The target is the DNA polymerase III alpha subunit from Prosthecobacter, and the sequence shown may cover only one domain.

Target sequence: MDWRTYCPISELHHYKNQRVTICGLIIVSRSHLQQDGQPMKFISICDRTGIVECEIFAAAYRAHGLATVRHPVVQVTGDVKPFDNGQGFTLDVWRVAGPRVL

Starting minibinder sequence: EEFELSKKEYAEFLLDILDALDGHSPEFSPELKEKFRELKKALEEYIEAFEEAEKNGKKEPEEKFSAEKFDEEISKLTDSFSKEMMKFQRRRR

Structure prediction before any mutation:
């Protein structure tokens, strides 16, 4: 995907239950060990329009977790998941890519 | 997995985000304000140098650009930013 075609975080509310790609700066990161011993991660990403919390469950964590440690700026693809009767949403992560600056 | 971008594109992207975060500047400590100012200025100077090089038919300026160095400074900045924003939070979950 062309990095220039990402969705602004302020627009995510239009895409509930849809897959989007965002690009931004990781400002919060916390790890969690699930009861079954599998790791997961919560990251908050900001762009110039807003902030969103992303949930990285075990499968995506195994495939892409290193990218969230190696890079302060990331591109994230995931599903917009509403919660609390639609009062909020998070991003359920499928993929994380780090920048290669040429 | 990686996504490719030029040095100019990365600098422009970082500057845009820092500008948005800096909109809360009156609430930040003097130390955090200075970190924002220094990093934004470095990015602005590089972008200006890039544009001047392009006017002269060059691919990029002679000034060195290190994505790794900016990444390090950004991480320090976001750590400081997170700590200061935590002081103003009243929501608990």
């Amino acid at each position: 995907m062309d990095w220039r075609t990402y969705c602004p975080i302020s627009e995510l509310h239009h895409y509930k239950n849809q897959r989007v790609t965002i690009c931004g700066l990781i400002i919060v990161s916390r790890s969690h060990l699930q009861q079954d011993g599998q790791p997961m991660k919560f990251i908050s990403i900001c762009d110039r329009t807003g902030i969103v919390e992303c949930e990285i469950f075990a499968a995506a964590y195994r495939a892409h977790g290193l990218a969230t440690v190696r890079h302060p700026v990331v591109q994230v693809t995931g599903d917009v998941k509403p919660f609390d009767n639609g009062q909020g949403f998070t991003l359920d992560v499928w993929r994380v890519a780090g920048p290669r600056v040429l | 997995e990686e996504f490719e971008l030029s040095k100019k594109e990365y600098a422009e992207f970082l500057l845009d985000i820092l500008d948005a975060l800096d909109g809360h500047s009156p609430e930040f400590s003097p130390e955090l304000k200075e970190k924002f100012r220094e990093l934004k200025k470095a990015l602005e100077e590089y972008i200006e140098a890039f544009e001047e090089a392009e006017k002269n038919g060059k691919k990029e300026p002679e000034e060195k650009f290190s994505a790794e160095k900016f990444d390090e400074e950004i991480s320090k900045l976001t750590d400081s930013f997170s700590k200061e924003m935590m002081k103003f939070q009243r929501r608990r979950r």

All structures and binding changes here are computational predictions, not measurements.

Round 1 changes binder leucine 5 to histidine, and predicted binding is essentially unchanged. Leu5, in the binder's first strand, rests against target Trp3 and Pro99 and forms backbone hydrogen bonds with Arg100 and Leu102. Histidine keeps those bonds and Trp3, loses Pro99, and hydrogen-bonds to target Tyr6 and the Met1 backbone. The pose shifts, with gains and losses along the binder's helices that may cancel out. Leucine stays.

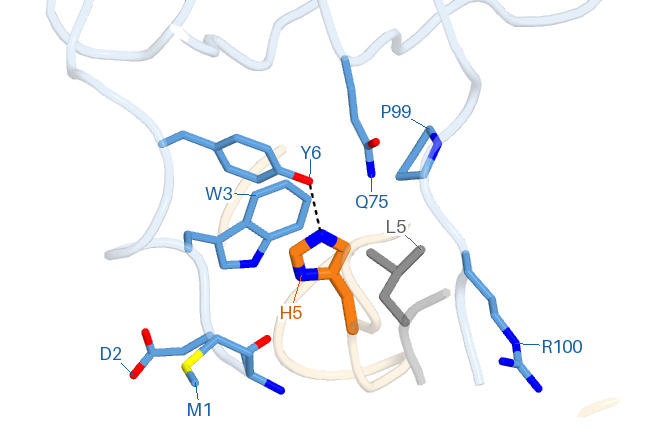
Leucine 5 (gray) to histidine (orange), with target residues including Met1, Trp3, Tyr6 and Pro99 in blue. Dashes in these pictures mark polar contacts in a single prediction; the text counts only contacts that most of the models share.

Round 2 combines phenylalanine 3 to histidine with aspartate 16 to threonine, and the pair is predicted to weaken binding sharply. Binder Phe3 nestles among target Trp3, Cys23, Val74, Gln75, Ala97, Gly98 and Pro99. Histidine leaves this largely nonpolar pocket for target Thr5 and Tyr6 and loses the backbone bond to Gly98. In the first helix, Thr16 touches target Arg48 as aspartate did, though without the complementary charge. The vacated pocket is the likelier cause, but the effects cannot be separated. Both substitutions are dropped.

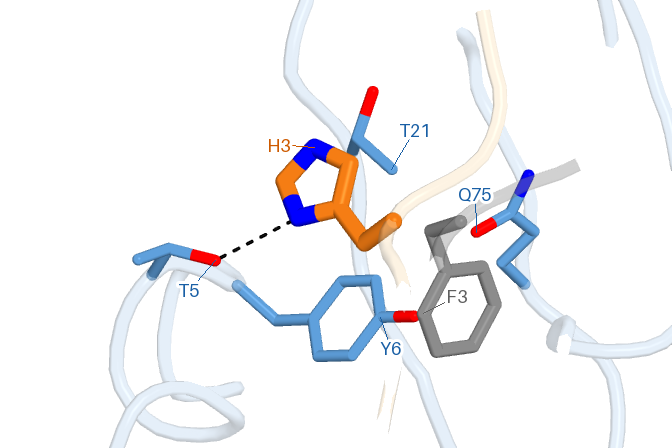
Phenylalanine 3 to histidine near target Thr5, Tyr6 and Gln75, with the old binder overlaid on the new pose.

Round 3 shortens isoleucine 17 to valine, with no appreciable effect on expected affinity. This residue of the binder's first helix still meets target Leu25 and Asp47, and exchanges Gly24 for Cys46. Either branched hydrophobic side chain seems adequate, and isoleucine is retained.

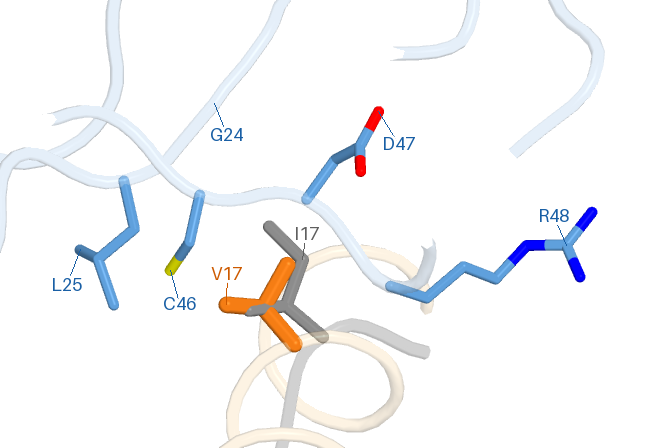
Isoleucine 17 to valine beside target Gly24, Leu25, Cys46 and Asp47.

Round 4 makes two substitutions, serine 6 to threonine and leucine 21 to tryptophan, and underperforms the best design so far in silico. Binder position 6 only grazes target Val101 and Leu102 in either form. In the first helix, Trp21 keeps leucine's contact with target Cys46 and extends to Ile27 and Ile51, while binder Thr78 loses target Leu25. The large ring may crowd the neighboring helix, though neither substitution is tested alone. Neither is kept.

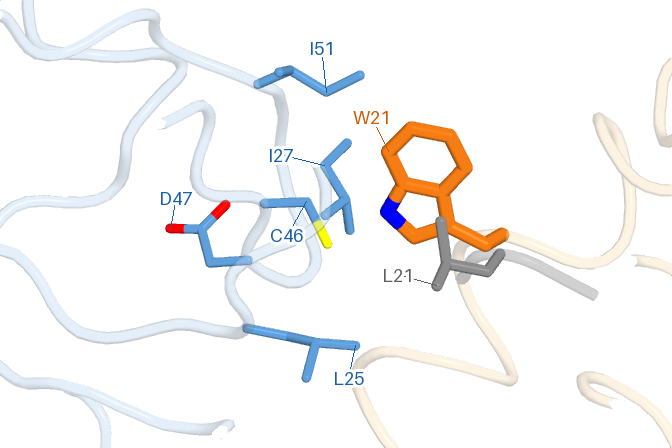
Leucine 21 to tryptophan near target Ile27, Cys46 and Ile51.

Round 5 changes leucine 5 to tyrosine, which is expected to reduce affinity greatly. Tyrosine preserves the packing against target Trp3 and Pro99 and the backbone bonds to Arg100 and Leu102, so the contacts do not explain the drop. The site may accommodate such a long aromatic side chain poorly.

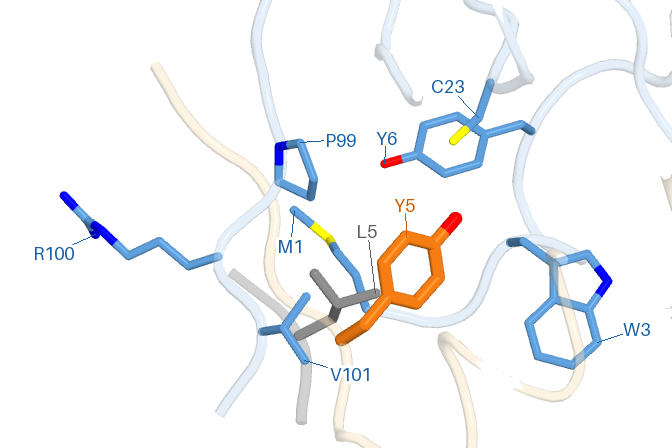
Leucine 5 to tyrosine among target Trp3, Tyr6, Pro99 and Arg100.

In round 6, leucine 5 to glutamine is expected to hurt. The backbone bonds survive, but the side chain leaves target Trp3 and Pro99 to hydrogen-bond with the Met1 backbone. Histidine makes a similar bond while holding on to Trp3 and breaks even, suggesting that this bond alone cannot replace the packing. Leucine again stays.

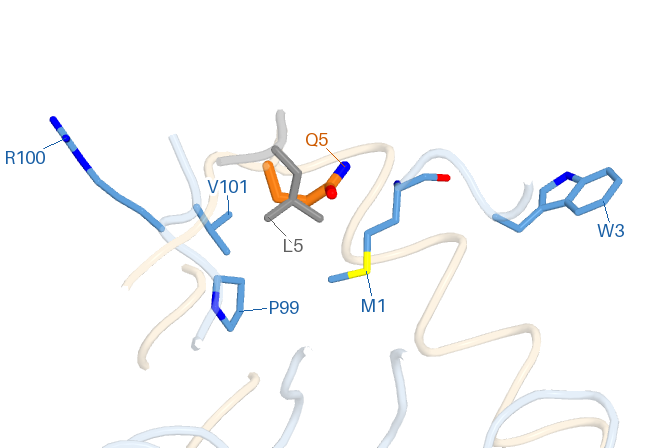
Leucine 5 to glutamine near target Met1, Trp3 and Pro99.

Round 7 enlarges tyrosine 10 to tryptophan and is predicted to weaken binding. From the binder's first helix, Tyr10 spans a hydrophobic patch formed by target Val73, Pro99 and Val101. Tryptophan retains only Val101, probably because its wider ring cannot settle in the same place, and it is not adopted.

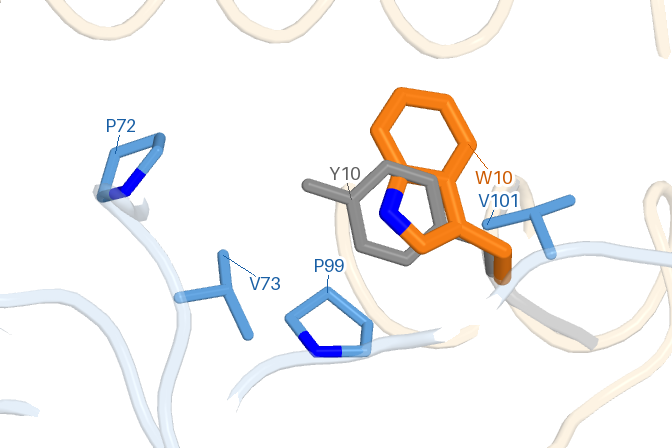
Tyrosine 10 to tryptophan beside target Val73, Pro99 and Val101.

Round 8 trims glutamate 9 to aspartate, leaving predicted binding about level. Glu9, in the binder's first helix, lies against target Trp3, whereas the shorter aspartate only brushes Trp3 and Met1. Elsewhere, binder Phe65 picks up target Val101. The packing of Glu9 may contribute little, but with no gain from replacing it, it remains.

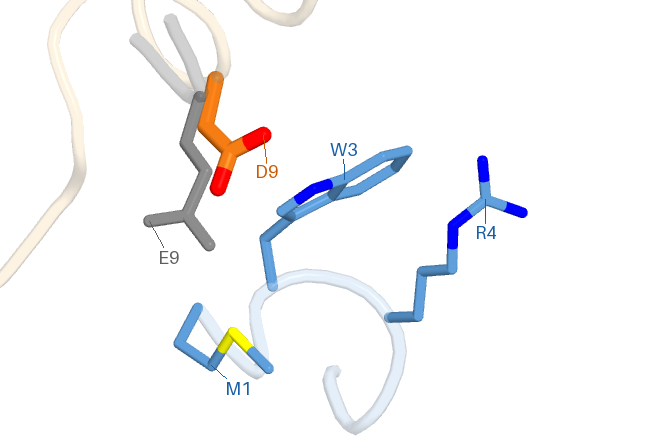
Glutamate 9 to aspartate near target Met1, Trp3 and Arg4.

Round 9 turns glutamate 2 into glutamine, and the design performs much the same in silico. This residue of the binder's first strand still lies along target Arg100 and now also touches Gly98. A negative charge apparently is not essential here, despite the adjacent arginine. The best design so far is unchanged.

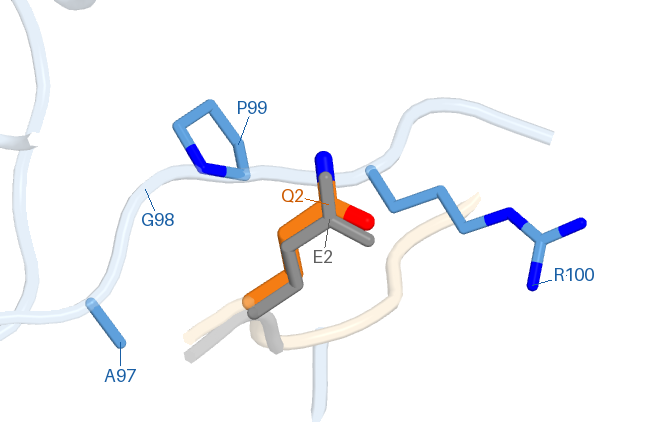
Glutamate 2 to glutamine alongside target Gly98 and Arg100.

Round 10 changes tyrosine 10 to methionine, which is expected to reduce affinity. Methionine holds target Val73 and Pro99 but loses Val101, and the binder's third helix loses contacts with target Val101, Pro72 and Leu25. Methionine and tryptophan each cover only part of the patch, which suggests that tyrosine's shape matters more than hydrophobicity alone. Tyr10 stays.

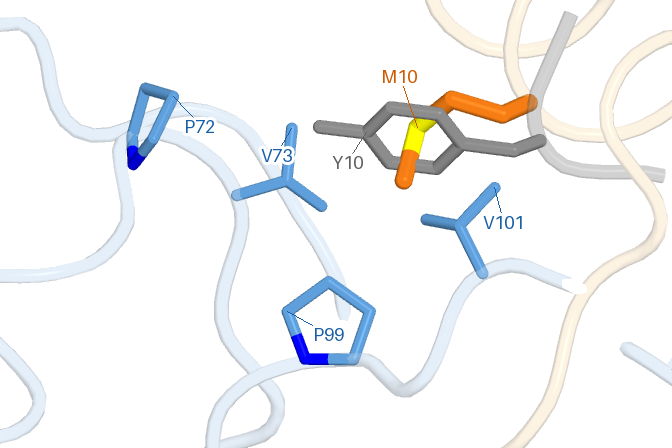
Tyrosine 10 to methionine beside target Val73, Pro99 and Val101.

In round 11, glutamate 1 to threonine has a neutral effect on predicted binding. At the binder's tip, Glu1 forms a salt bridge with target Arg95, touches Ala97 and makes a backbone bond to Gly98. Threonine gives these up and merely skims Arg100. Contacts at a flexible chain end may be worth little, even a salt bridge. The substitution is not carried forward.

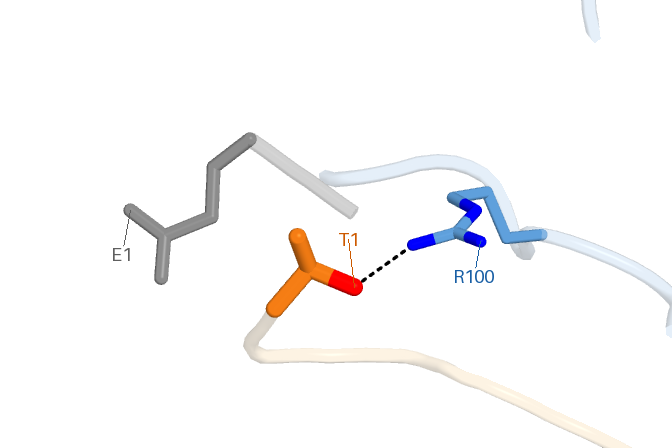
Glutamate 1 to threonine near target Arg100, with the old binder overlaid on the new pose.

Round 12 pairs glutamate 9 to tyrosine with phenylalanine 13 to valine, and is expected to hurt badly. Phe13, in the binder's first helix, fits against target Trp3, Tyr6, Cys23, Gly24 and Val73, of which valine reaches only Trp3. Tyr9 keeps target Trp3 and adds Met1 and Asp2, hydrogen-bonding to the latter's backbone. These peripheral gains probably cannot offset the missing ring, although this round cannot apportion the loss. Both are discarded.

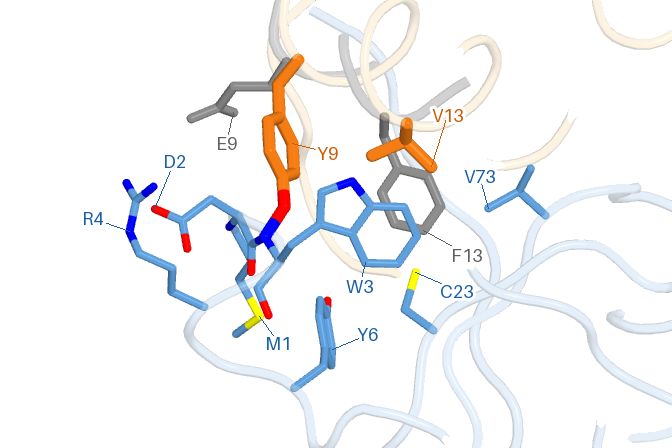
Phenylalanine 13 to valine and glutamate 9 to tyrosine, with target Met1, Asp2, Trp3, Tyr6, Cys23 and Val73.

Round 13 changes leucine 5 to isoleucine and is predicted to strengthen binding. Isoleucine keeps target Trp3 and the backbone bonds to Arg100 and Leu102, while trading Pro99 for Val101. Binder Glu9 also gains target Arg4. Side chains that branch next to the backbone favor strand geometry, so isoleucine may steady the pairing with the target while staying compact and nonpolar, a combination that histidine, tyrosine and glutamine lack. This becomes the best design so far.

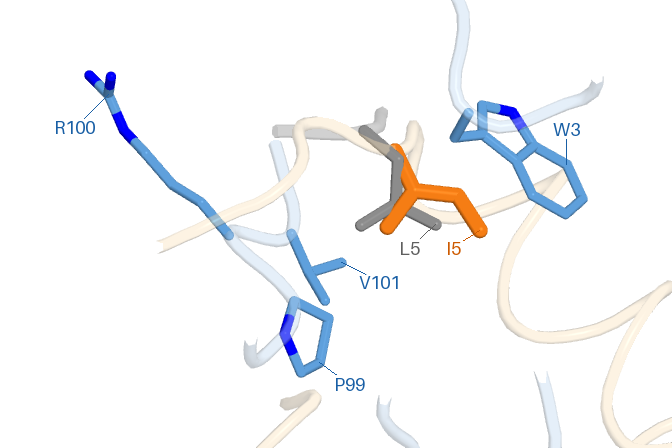
Leucine 5 to isoleucine among target Trp3, Pro99, Arg100 and Val101.

Round 14 adds phenylalanine 13 to threonine to the Ile5 design and underperforms it in silico. Threonine makes no lasting contact with the target, and binder Phe3, Ile5 and Glu9 all lose interactions with target Trp3. The Phe13 ring therefore seems both to fill its own site and to organize the packing around that tryptophan, consistent with the earlier valine result. Phenylalanine is retained.

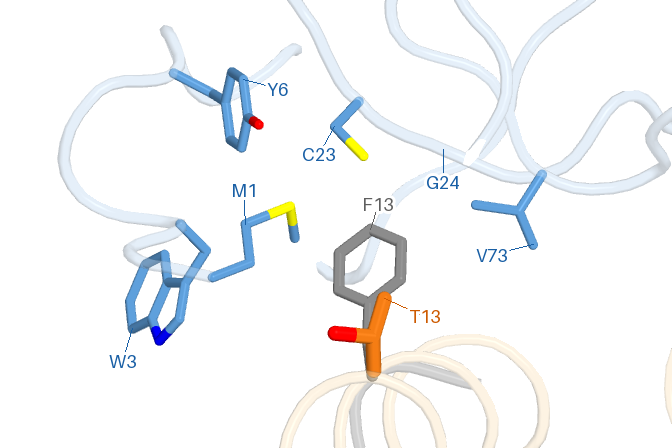
Phenylalanine 13 to threonine facing target Trp3, Tyr6, Cys23, Gly24 and Val73.

Round 15 combines glutamate 2 to phenylalanine with serine 80 to aspartate, and the pair is expected to enhance affinity. Phe2 keeps target Arg100 and adds Gly98. Glutamine reached both without benefit, so any gain here may come from a flat ring lying against the arginine. Binder position 80, in the third helix, has no sustained target contact before or after. That helix gains contacts at Thr78 and Phe81, with target Pro72 and Leu25, and loses others at Ala67 and Asp71. The credit cannot be divided from this round, and both substitutions join Ile5 in the best design so far.

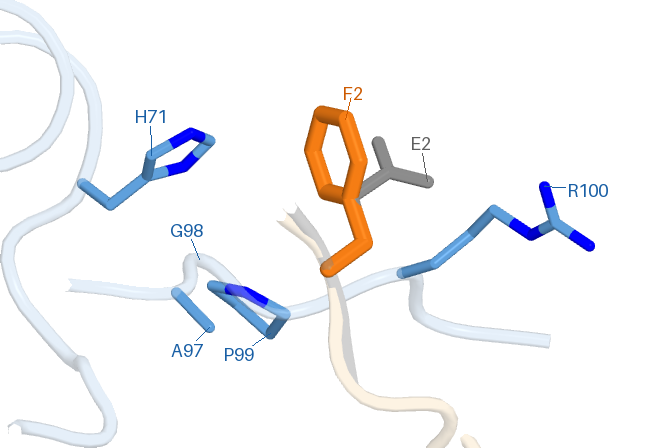
Glutamate 2 to phenylalanine alongside target Gly98 and Arg100.

Round 16 changes phenylalanine 3 to glutamine and methionine 86 to serine, which together are predicted to weaken binding. Gln3 abandons the pocket and the backbone bonds to target Gly98 and Arg100, instead touching Met1 and hydrogen-bonding to Thr5. In the third helix, Ser86 replaces methionine's packing on target Ile26 and Ser29 with a Val28 contact and hydrogen bonds to the Ile27 and Ser29 backbone. As in round 2, a polar residue at position 3 leaves the pocket, making it the likelier but unproven cause. Neither substitution is kept.

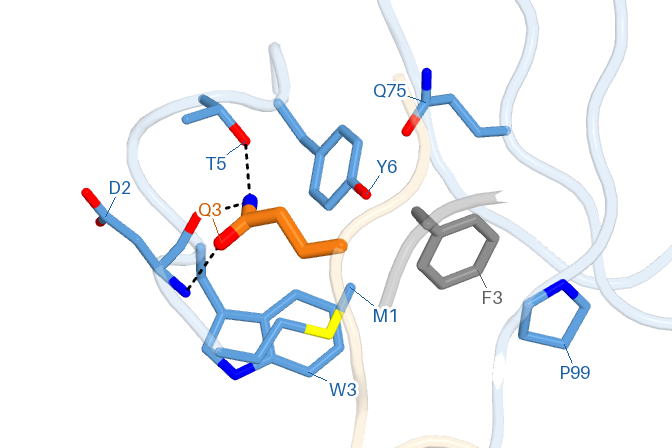
Phenylalanine 3 to glutamine near target Met1, Trp3, Thr5, Gln75 and Pro99.

In round 17, phenylalanine 2 to valine is expected to reduce affinity. Valine still touches target Arg100 but loses Gly98, and the third-helix contacts largely revert to their earlier pattern. Because binder Asp80 is present in both designs, this comparison supports a contribution from the ring itself, though it leaves the role of Asp80 open. Phe2 stays.

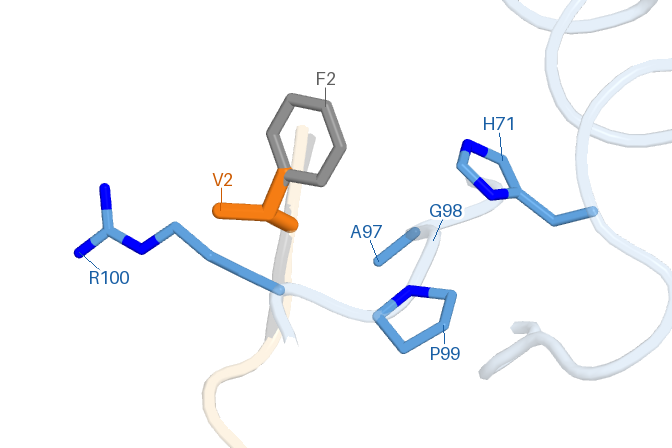
Phenylalanine 2 to valine alongside target Gly98 and Arg100.

The best design overall comes from round 15 and carries leucine 5 to isoleucine, glutamate 2 to phenylalanine and serine 80 to aspartate. It far outperforms the starting design in silico, and its interface is predicted with confidence.

Final sequence: EFFEISKKEYAEFLLDILDALDGHSPEFSPELKEKFRELKKALEEYIEAFEEAEKNGKKEPEEKFSAEKFDEEISKLTDDFSKEMMKFQRRRR

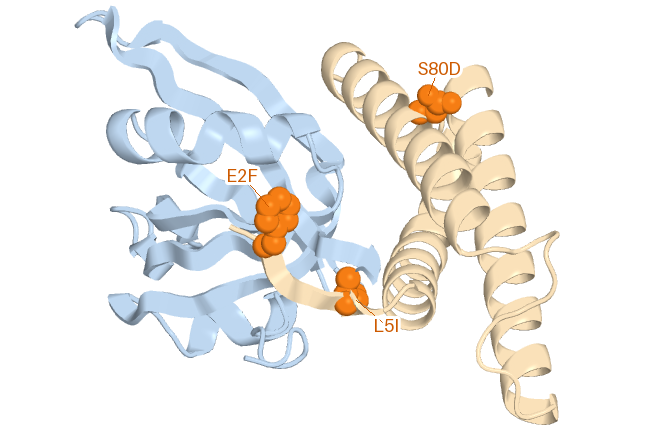
The final complex, with the target in pale blue, the binder in pale orange and the substituted side chains as orange spheres.

For this target, the predictions favor a binder strand that pairs with the backbone of target Gly98, Arg100 and Leu102, backed by a helix covering the adjacent hydrophobic surface. On the strand, they favor an aromatic ring at position 2 against target Arg100, phenylalanine at position 3 in the pocket lined by target Trp3, Cys23, Val74 and Pro99, and compact, branched isoleucine at position 5. On the helix, they favor tyrosine at position 10 across target Val73, Pro99 and Val101, phenylalanine at position 13 between target Trp3 and Val73, and isoleucine or valine at position 17 against target Leu25. Binder positions 1 and 9 tolerate the single substitutions tried.

The predictions argue against tyrosine or glutamine at binder position 5, tryptophan or methionine at 10, and small side chains at 2 or 13. On evidence from paired substitutions only, they also disfavor polar residues at 3 and tryptophan at 21. Designs that give up close hydrophobic packing for hydrogen bonds to the target's N-terminal residues show no predicted gain.